The starting design is a 90-residue minibinder that lays its second, third and fourth helices against a mostly helical face of its target, the phosphocarrier protein HPr from Ureaplasma.

Target sequence: MISKEFTIVAELSAFIKAITYFVNAASDFSSSITIKANGRQADAKSIINIMALGIKQGTKIELSAVGNDANKAINKLEEILIEQKLI

Starting binder: SEEDARDERLARRVVKEELGTDDPDIIEAGRLKLRLHRRLVEGDEDEEADEADARRLMELVRGFVEKHPGDRDKMSRALRRAVKEMVAAQ

Folding the sequences together gives this model.
């Protein structure tokens, strides 16, 4: 299992715009990918489940991946978080 | 506007095909997601309008999860498909 923590610095609209790119990228990996936030967790490949976490500016999230491409998955998703200025 | 009407038609069709419903709240969530994404890709972002749309979208998603907890995967696919089709049409 590969895991990294981040703090979301973006406003809600930026998060909502970026979530589609994030989910699309996550869906290209075979690994099981989980986001944890606010004491809950969600499949990173599901827009609605991620939205249900209640992520907002200042929220700490944890990305975890299990699978043959887990390292690549976490690295790519981190890149998207940076590119979309969510962190 | 003509763009808003196009977003609504796409959202209505995808929601019907993926969830089998004409629920106006679900269609509106789809329309708002499409409008936010359209402004992003067209370079027409508007901080106040985008934030208002995002807040309304999150309210509608909350209501959806409360009423239809078993349909979250279908709704996720609908939103993802709608954005994909909008981008492909450009």
């Amino acid at each position: 299992m590969i895991s990294k923590e981040f703090t979301i610095v973006a406003e809600l609209s930026a998060f909502i715009k970026a979530i589609t790119y994030f989910v699309n990228a996550a869906s290209d990996f075979s690994s099981s990918i989980t986001i944890k936030a606010n004491g809950r967790q969600a499949d990173a490949k599901s827009i609605i489940n991620i939205m249900a976490l209640g992520i907002k500016q200042g929220t700490k999230i944890e990305l975890s991946a299990v699978g043959n491409d887990a390292n690549k998955a976490i690295n790519k998703l981190e890149e998207i978080l940076i590119e979309q200025k969510l962190i | 506007s003509e763009e808003d009407a196009r977003d609504e038609r796409l959202a209505r069709r995808v929601v019907k095909e993926e969830l089998g419903t004409d629920d106006p709240d679900i269609i509106e969530a789809g329309r708002l997601k499409l409008r936010l994404h359209r402004r992003l890709v067209e370079g027409d972002e508007d901080e106040e309008a985008d934030e208002a749309d995002a807040r309304r979208l999150m309210e509608l998603v909350r209501g959806f999860v409360e009423k239809h907890p078993g349909d979250r995967d279908k709704m996720s696919r609908a939103l993802r498909r709608a954005v994909k089709e909008m981008v492909a049409a450009q």

Helix 2 and the following loop meet the target around Lys17, Thr20 and Tyr21. Helix 3 runs from target Ser13 toward Met51, and helix 4 covers target Ile47 and Ile48. All structures and binding outcomes here are predictions, with no affinity measurements behind them. Each candidate mutates the working design, meaning the best binder so far.

## Positions 55 and 72

What comes of mutating arginine 55 to lysine and arginine 72 to methionine? The calculation favors the pair, which enters the working design. Position 55 only grazes target Leu12 either way. On helix 4, Met72 keeps the arginine's contact with target Ile48 and adds Asn49. A nonpolar chain plausibly suits that isoleucine, though neither mutation is tested alone.

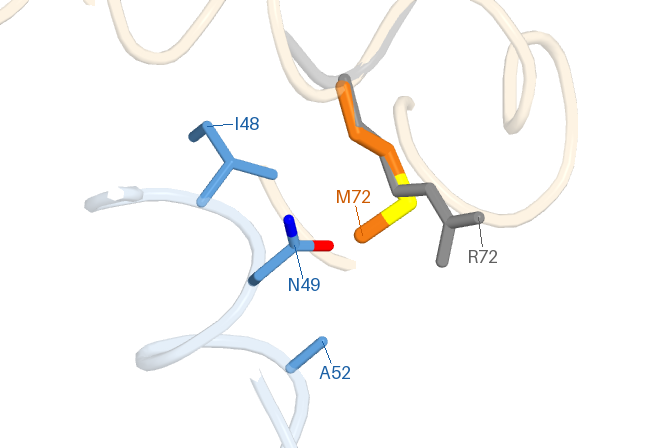
Arginine 72 to methionine by target Ile48, Asn49 and Ala52, with the old side chain gray, the new one orange and target residues blue. The close-ups each come from a single predicted structure, whose polar contacts are dashed; the discussion ignores those that don't recur across predictions.

## Position 47

Does changing glutamate 47 to aspartate matter? The calculation rates it about level, so Glu47 stays. The shorter helix 3 side chain withdraws from the like charge of target Glu11, suggesting that this repulsion costs little.

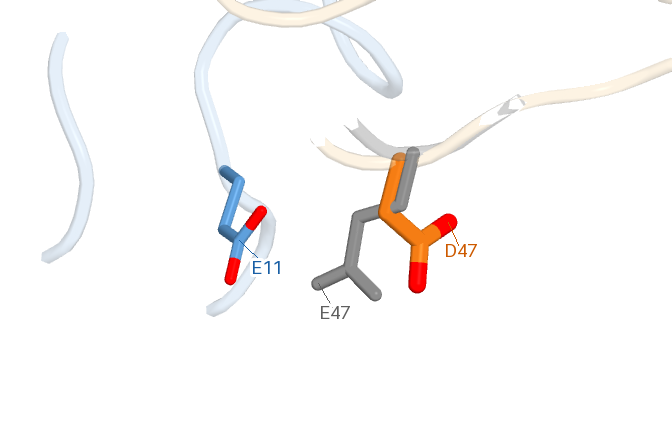
Glutamate 47 to aspartate near target Glu11.

## Positions 33 and 73

How about lysine 33 to arginine with aspartate 73 to serine? This candidate is strongly disfavored. Lys33 hydrogen-bonds to target Thr20 and the Ile16 backbone, while Asp73 brushes target Ser46 and Asn49. Arginine's broader tip may not fit, but the candidate cannot be placed reliably, and either mutation could be responsible.

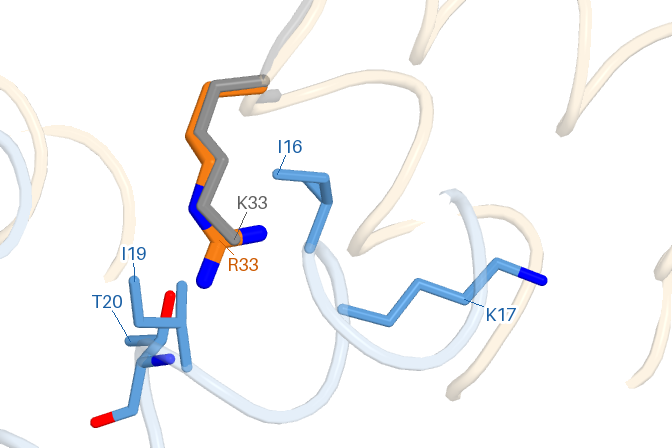
Lysine 33 to arginine, overlaid on the earlier pose, near target Ile16 and Thr20.

## Position 79

What if helix 4 changes leucine 79 to tyrosine? The calculation strongly disfavors it. Leucine rests against target Ile47 and Ile48, whereas tyrosine retains only Ile48. A large ring with a polar tip probably fits this greasy patch poorly.

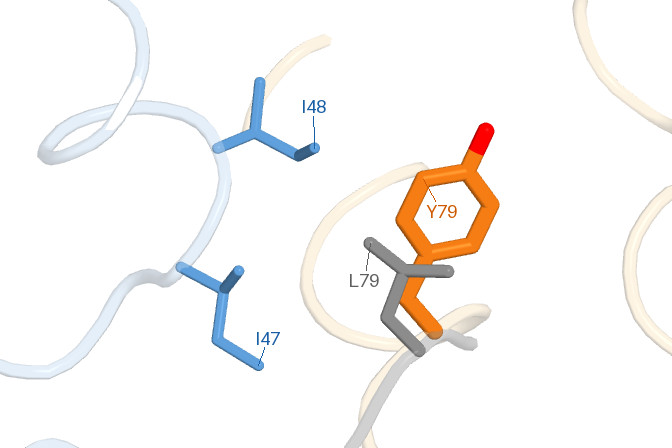
Leucine 79 to tyrosine beside target Ile47 and Ile48.

## Position 45

In the binder's loop, how does glutamate 45 to tyrosine fare? It is heavily disfavored. Glu45 forms a salt bridge with target Lys17, which neutral tyrosine cannot reproduce. That loss is a likely cause, although no dependable pose emerges to confirm it.

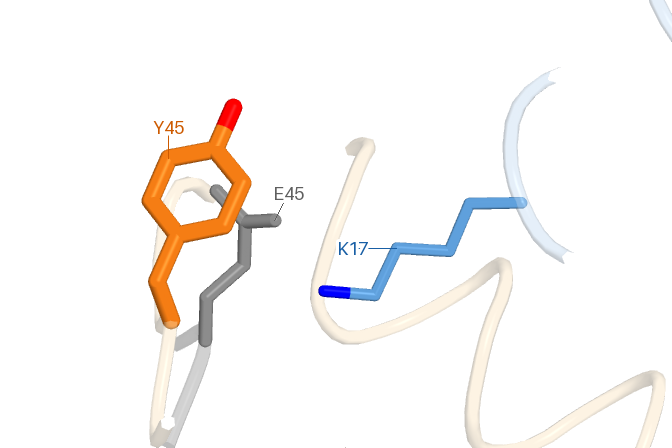
Glutamate 45 to tyrosine, overlaid on the earlier pose, near target Lys17.

## Position 40

What does leucine 40 to glutamate do on helix 2? It is favored by the calculation and carried forward. Glutamate preserves leucine's packing against target Lys17 and Tyr21 and adds a hydrogen bond to Tyr21. Its negative charge may also complement the lysine.

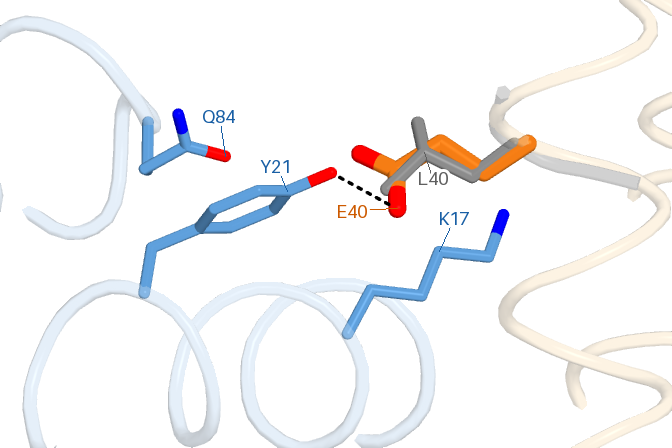
Leucine 40 to glutamate with target Lys17, Tyr21 and Gln84.

## Position 50

And aspartate 50 to valine, on helix 3? The calculation disfavors this by a wide margin. Asp50 lies against target Lys17 and forms a salt bridge with it. The candidate's placement is uncertain, but valine has no charge to offer, which probably accounts for the drop.

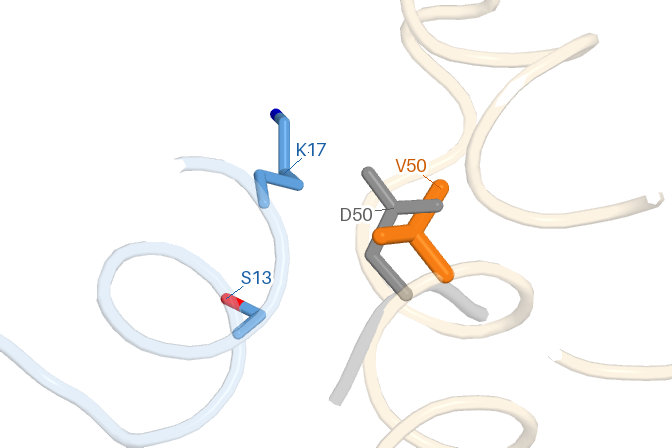
Aspartate 50 to valine near target Ser13 and Lys17.

## Positions 50 and 58

What follows from aspartate 50 to asparagine plus methionine 58 to arginine? Together they are strongly disfavored. Asn50 still touches target Lys17 but forms no salt bridge, and binder Glu45 loses its bridge too. Met58 nestles among target Leu12, Ile16 and Met51, while arginine reaches only Leu12. Both the lost charge pairing and a new charge in a nonpolar patch could contribute.

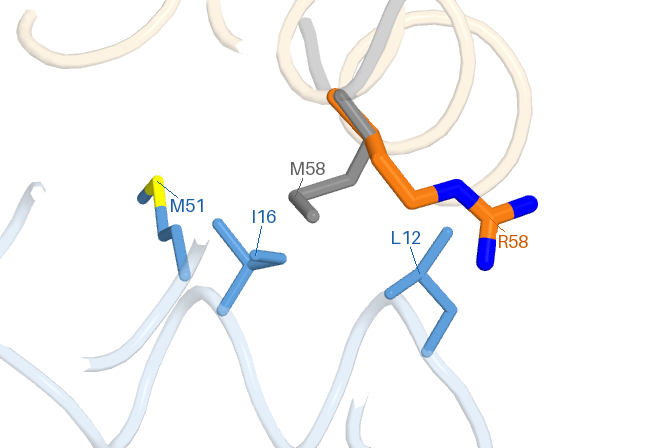
Methionine 58 to arginine with target Leu12, Ile16 and Met51.

## Positions 51 and 79

How do glutamate 51 to leucine and leucine 79 to alanine combine? They are sharply disfavored, and no trustworthy pose results. Leucine cannot supply Glu51's side-chain hydrogen bonds to target Ser13, and alanine is probably too short to cover target Ile47 and Ile48 as Leu79 does. The effects cannot be separated.

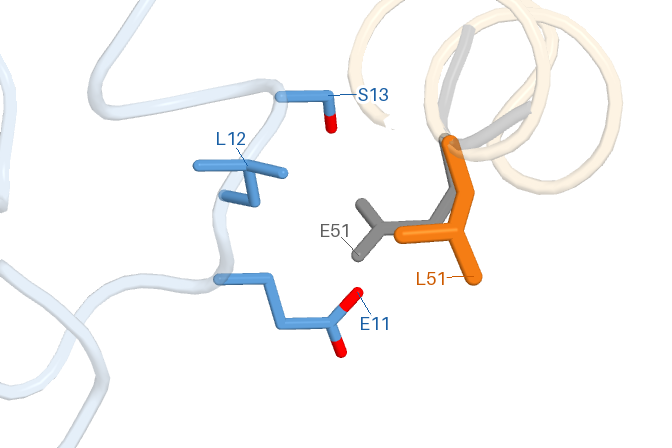
Glutamate 51 to leucine, overlaid on the earlier pose, near target Glu11, Leu12 and Ser13.

## Position 61

What is the effect of valine 61 to glutamate on helix 3? The calculation strongly disfavors the mutation. Both side chains touch target Ile48 and Met51, but glutamate brings charge to that nonpolar surface, probably at a cost in shed water. Binder Ser76 also loses hydrogen bonds to target Ser46 and the Ile48 backbone.

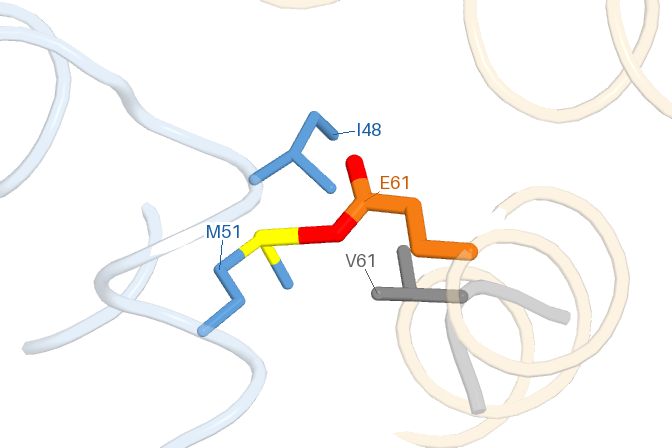
Valine 61 to glutamate against target Ile48 and Met51.

## Position 51

Where does glutamate 51 to glutamine lead? It is disfavored, though less severely than the candidate containing Leu51. Glutamine replaces the repulsion from target Glu11 with a hydrogen bond and still bonds to target Ser13, but no longer to its backbone. That backbone bond may be worth more than the relief of like charges.

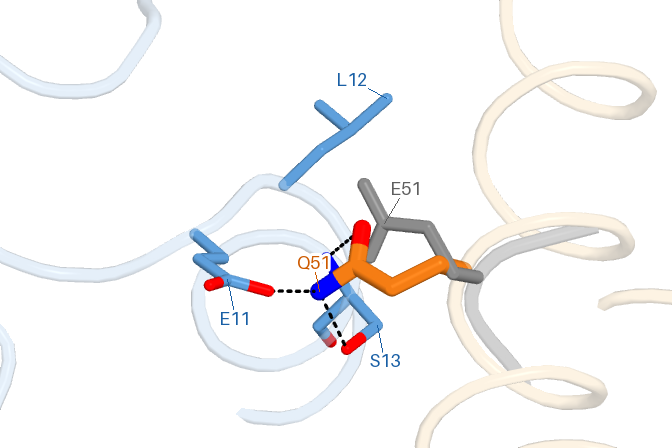
Glutamate 51 to glutamine beside target Glu11, Leu12 and Ser13.

## Positions 36 and 40

What happens with leucine 36 to isoleucine and glutamate 40 to glutamine? The pair is heavily disfavored by the calculation. Leu36 skims target Ile16 and Lys17, while Glu40 lies against target Lys17 and hydrogen-bonds to Tyr21. Branching near the helix backbone or losing the charge could hurt, but without a reliable pose both remain guesses.

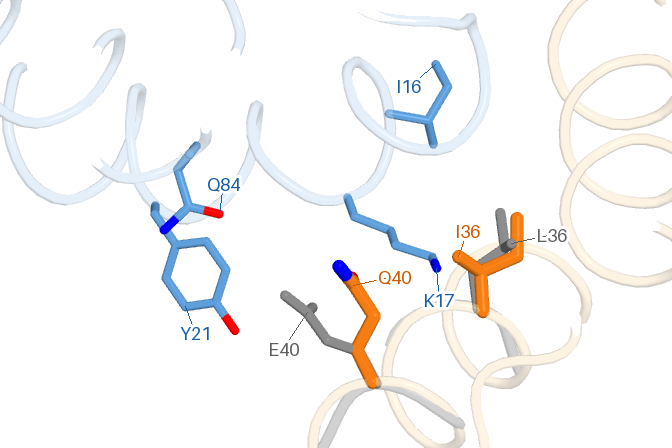
Leucine 36 to isoleucine and glutamate 40 to glutamine, overlaid on the earlier pose, near target Ile16, Lys17 and Tyr21.

## Position 75

How does methionine 75 to arginine play out on helix 4? It is strongly disfavored. Methionine leans on target Ile48, whereas arginine finds no lasting partner, perhaps because its charge prefers water. Hydrogen bonds from binder Lys33 and Glu40 to the target's Ile16 backbone and Tyr21, respectively, also disappear.

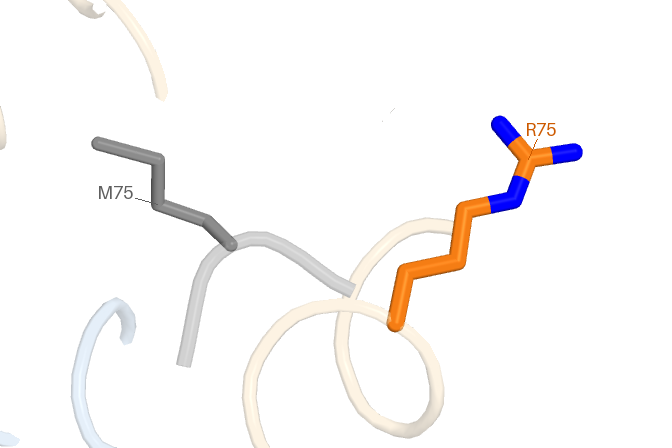
Methionine 75 to arginine, with the old binder overlaid on the new pose and no target residue close enough to draw.

## Positions 61 and 64

What about valine 61 to phenylalanine with phenylalanine 64 to valine? The calculation disfavors the swap by a large margin. Phe61 adds target Ala52 to valine's contacts with Ile48 and Met51, and position 64 has no stable target contact either way. Binder Ser76 and Leu79 lose their packing against target Ile48. The ring may crowd them, or removing Phe64 may disturb the binder's own fold.

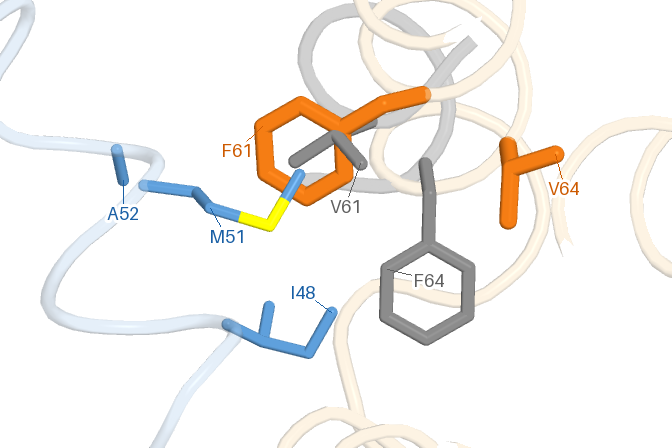
Valine 61 to phenylalanine and phenylalanine 64 to valine, with target Ile48, Met51 and Ala52.

## Position 36

How is leucine 36 to phenylalanine received? It is strongly disfavored. Where leucine lightly touches target Ile16 and Lys17, the ring presses against both and against Ser13. Meanwhile binder Lys33 loses its bond to the target backbone, and binder Glu40 its packing against Lys17, suggesting that the added bulk displaces useful neighbors.

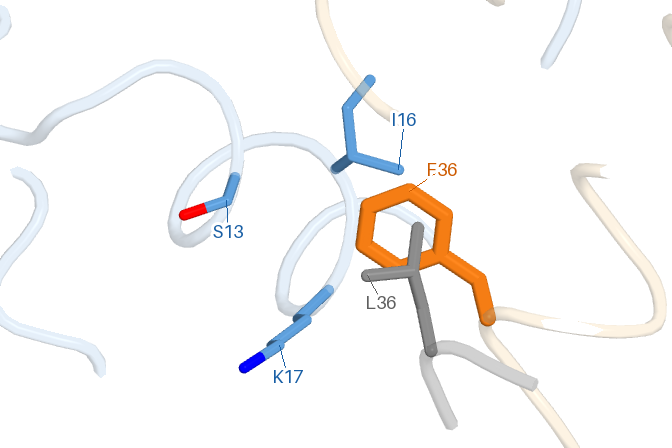
Leucine 36 to phenylalanine beside target Ser13, Ile16 and Lys17.

## Position 37

What results from histidine 37 to glutamine on helix 2? The calculation favors it, and it joins the working design. Histidine rests on target Tyr21. Glutamine instead lies along target Lys17, hydrogen-bonding to its backbone and to Thr20. The flexible amide seems better able to reach these polar groups.

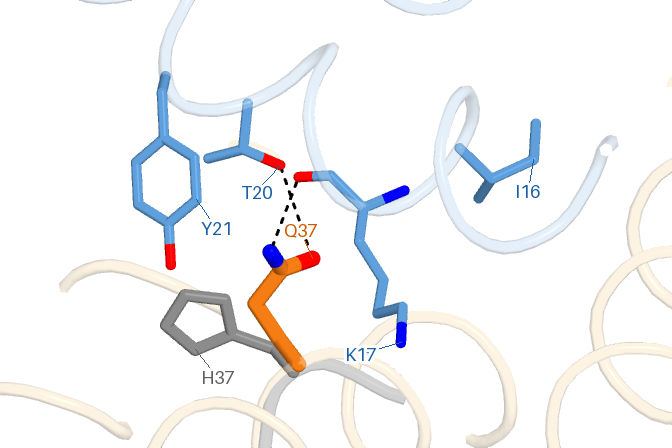
Histidine 37 to glutamine among target Lys17, Thr20 and Tyr21.

## Position 33

What does lysine 33 to phenylalanine bring? It is neither clearly favored nor disfavored, so Lys33 remains. The ring trades hydrogen bonds to target Thr20 and the Ile16 backbone for packing against target Ile16, Ile19, Ile47 and Met51. Binder Glu40 also loses its bond to target Tyr21. The nonpolar gains appear to balance the polar losses.

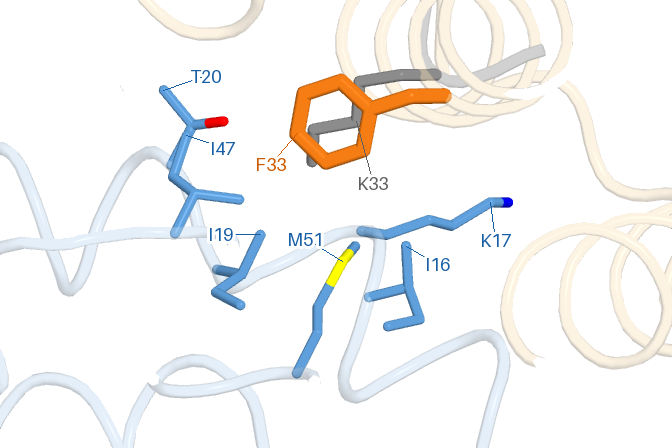
Lysine 33 to phenylalanine with target Ile16, Ile19, Thr20, Ile47 and Met51.

## What this target wants

The best design overall carries arginine 55 to lysine, arginine 72 to methionine, leucine 40 to glutamate and histidine 37 to glutamine. The calculation strongly favors it over the start and models its interface with confidence.

Final binder: SEEDARDERLARRVVKEELGTDDPDIIEAGRLKLRLQRREVEGDEDEEADEADAKRLMELVRGFVEKHPGDMDKMSRALRRAVKEMVAAQ

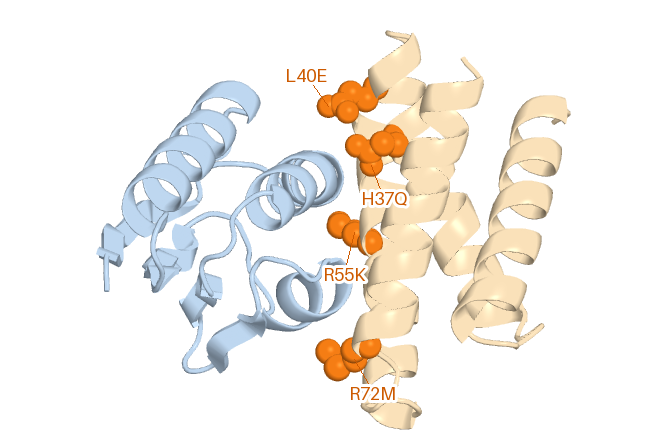
The final complex, with the target pale blue, the binder pale orange and side chains that differ from the start as orange spheres.

Around target Lys17, Thr20 and Tyr21, the predictions favor acids at binder positions 40, 45 and 50 and glutamine at 37. They also prefer binder Glu51 for its bonds to target Ser13, despite the like charge nearby.

Over the target's nonpolar patch of Leu12, Ile16, Ile47, Ile48 and Met51, they favor moderately sized hydrophobic side chains: binder Met58, Val61, Met75, Leu79 and probably Met72. Binder Ser76 and Arg80 add hydrogen bonds, though neither is tested by mutation, and position 33 accepts lysine or phenylalanine.

The predictions argue against removing the acids around target Lys17, putting charge on the nonpolar patch, or placing aromatic rings at binder positions 36, 79 and possibly 61.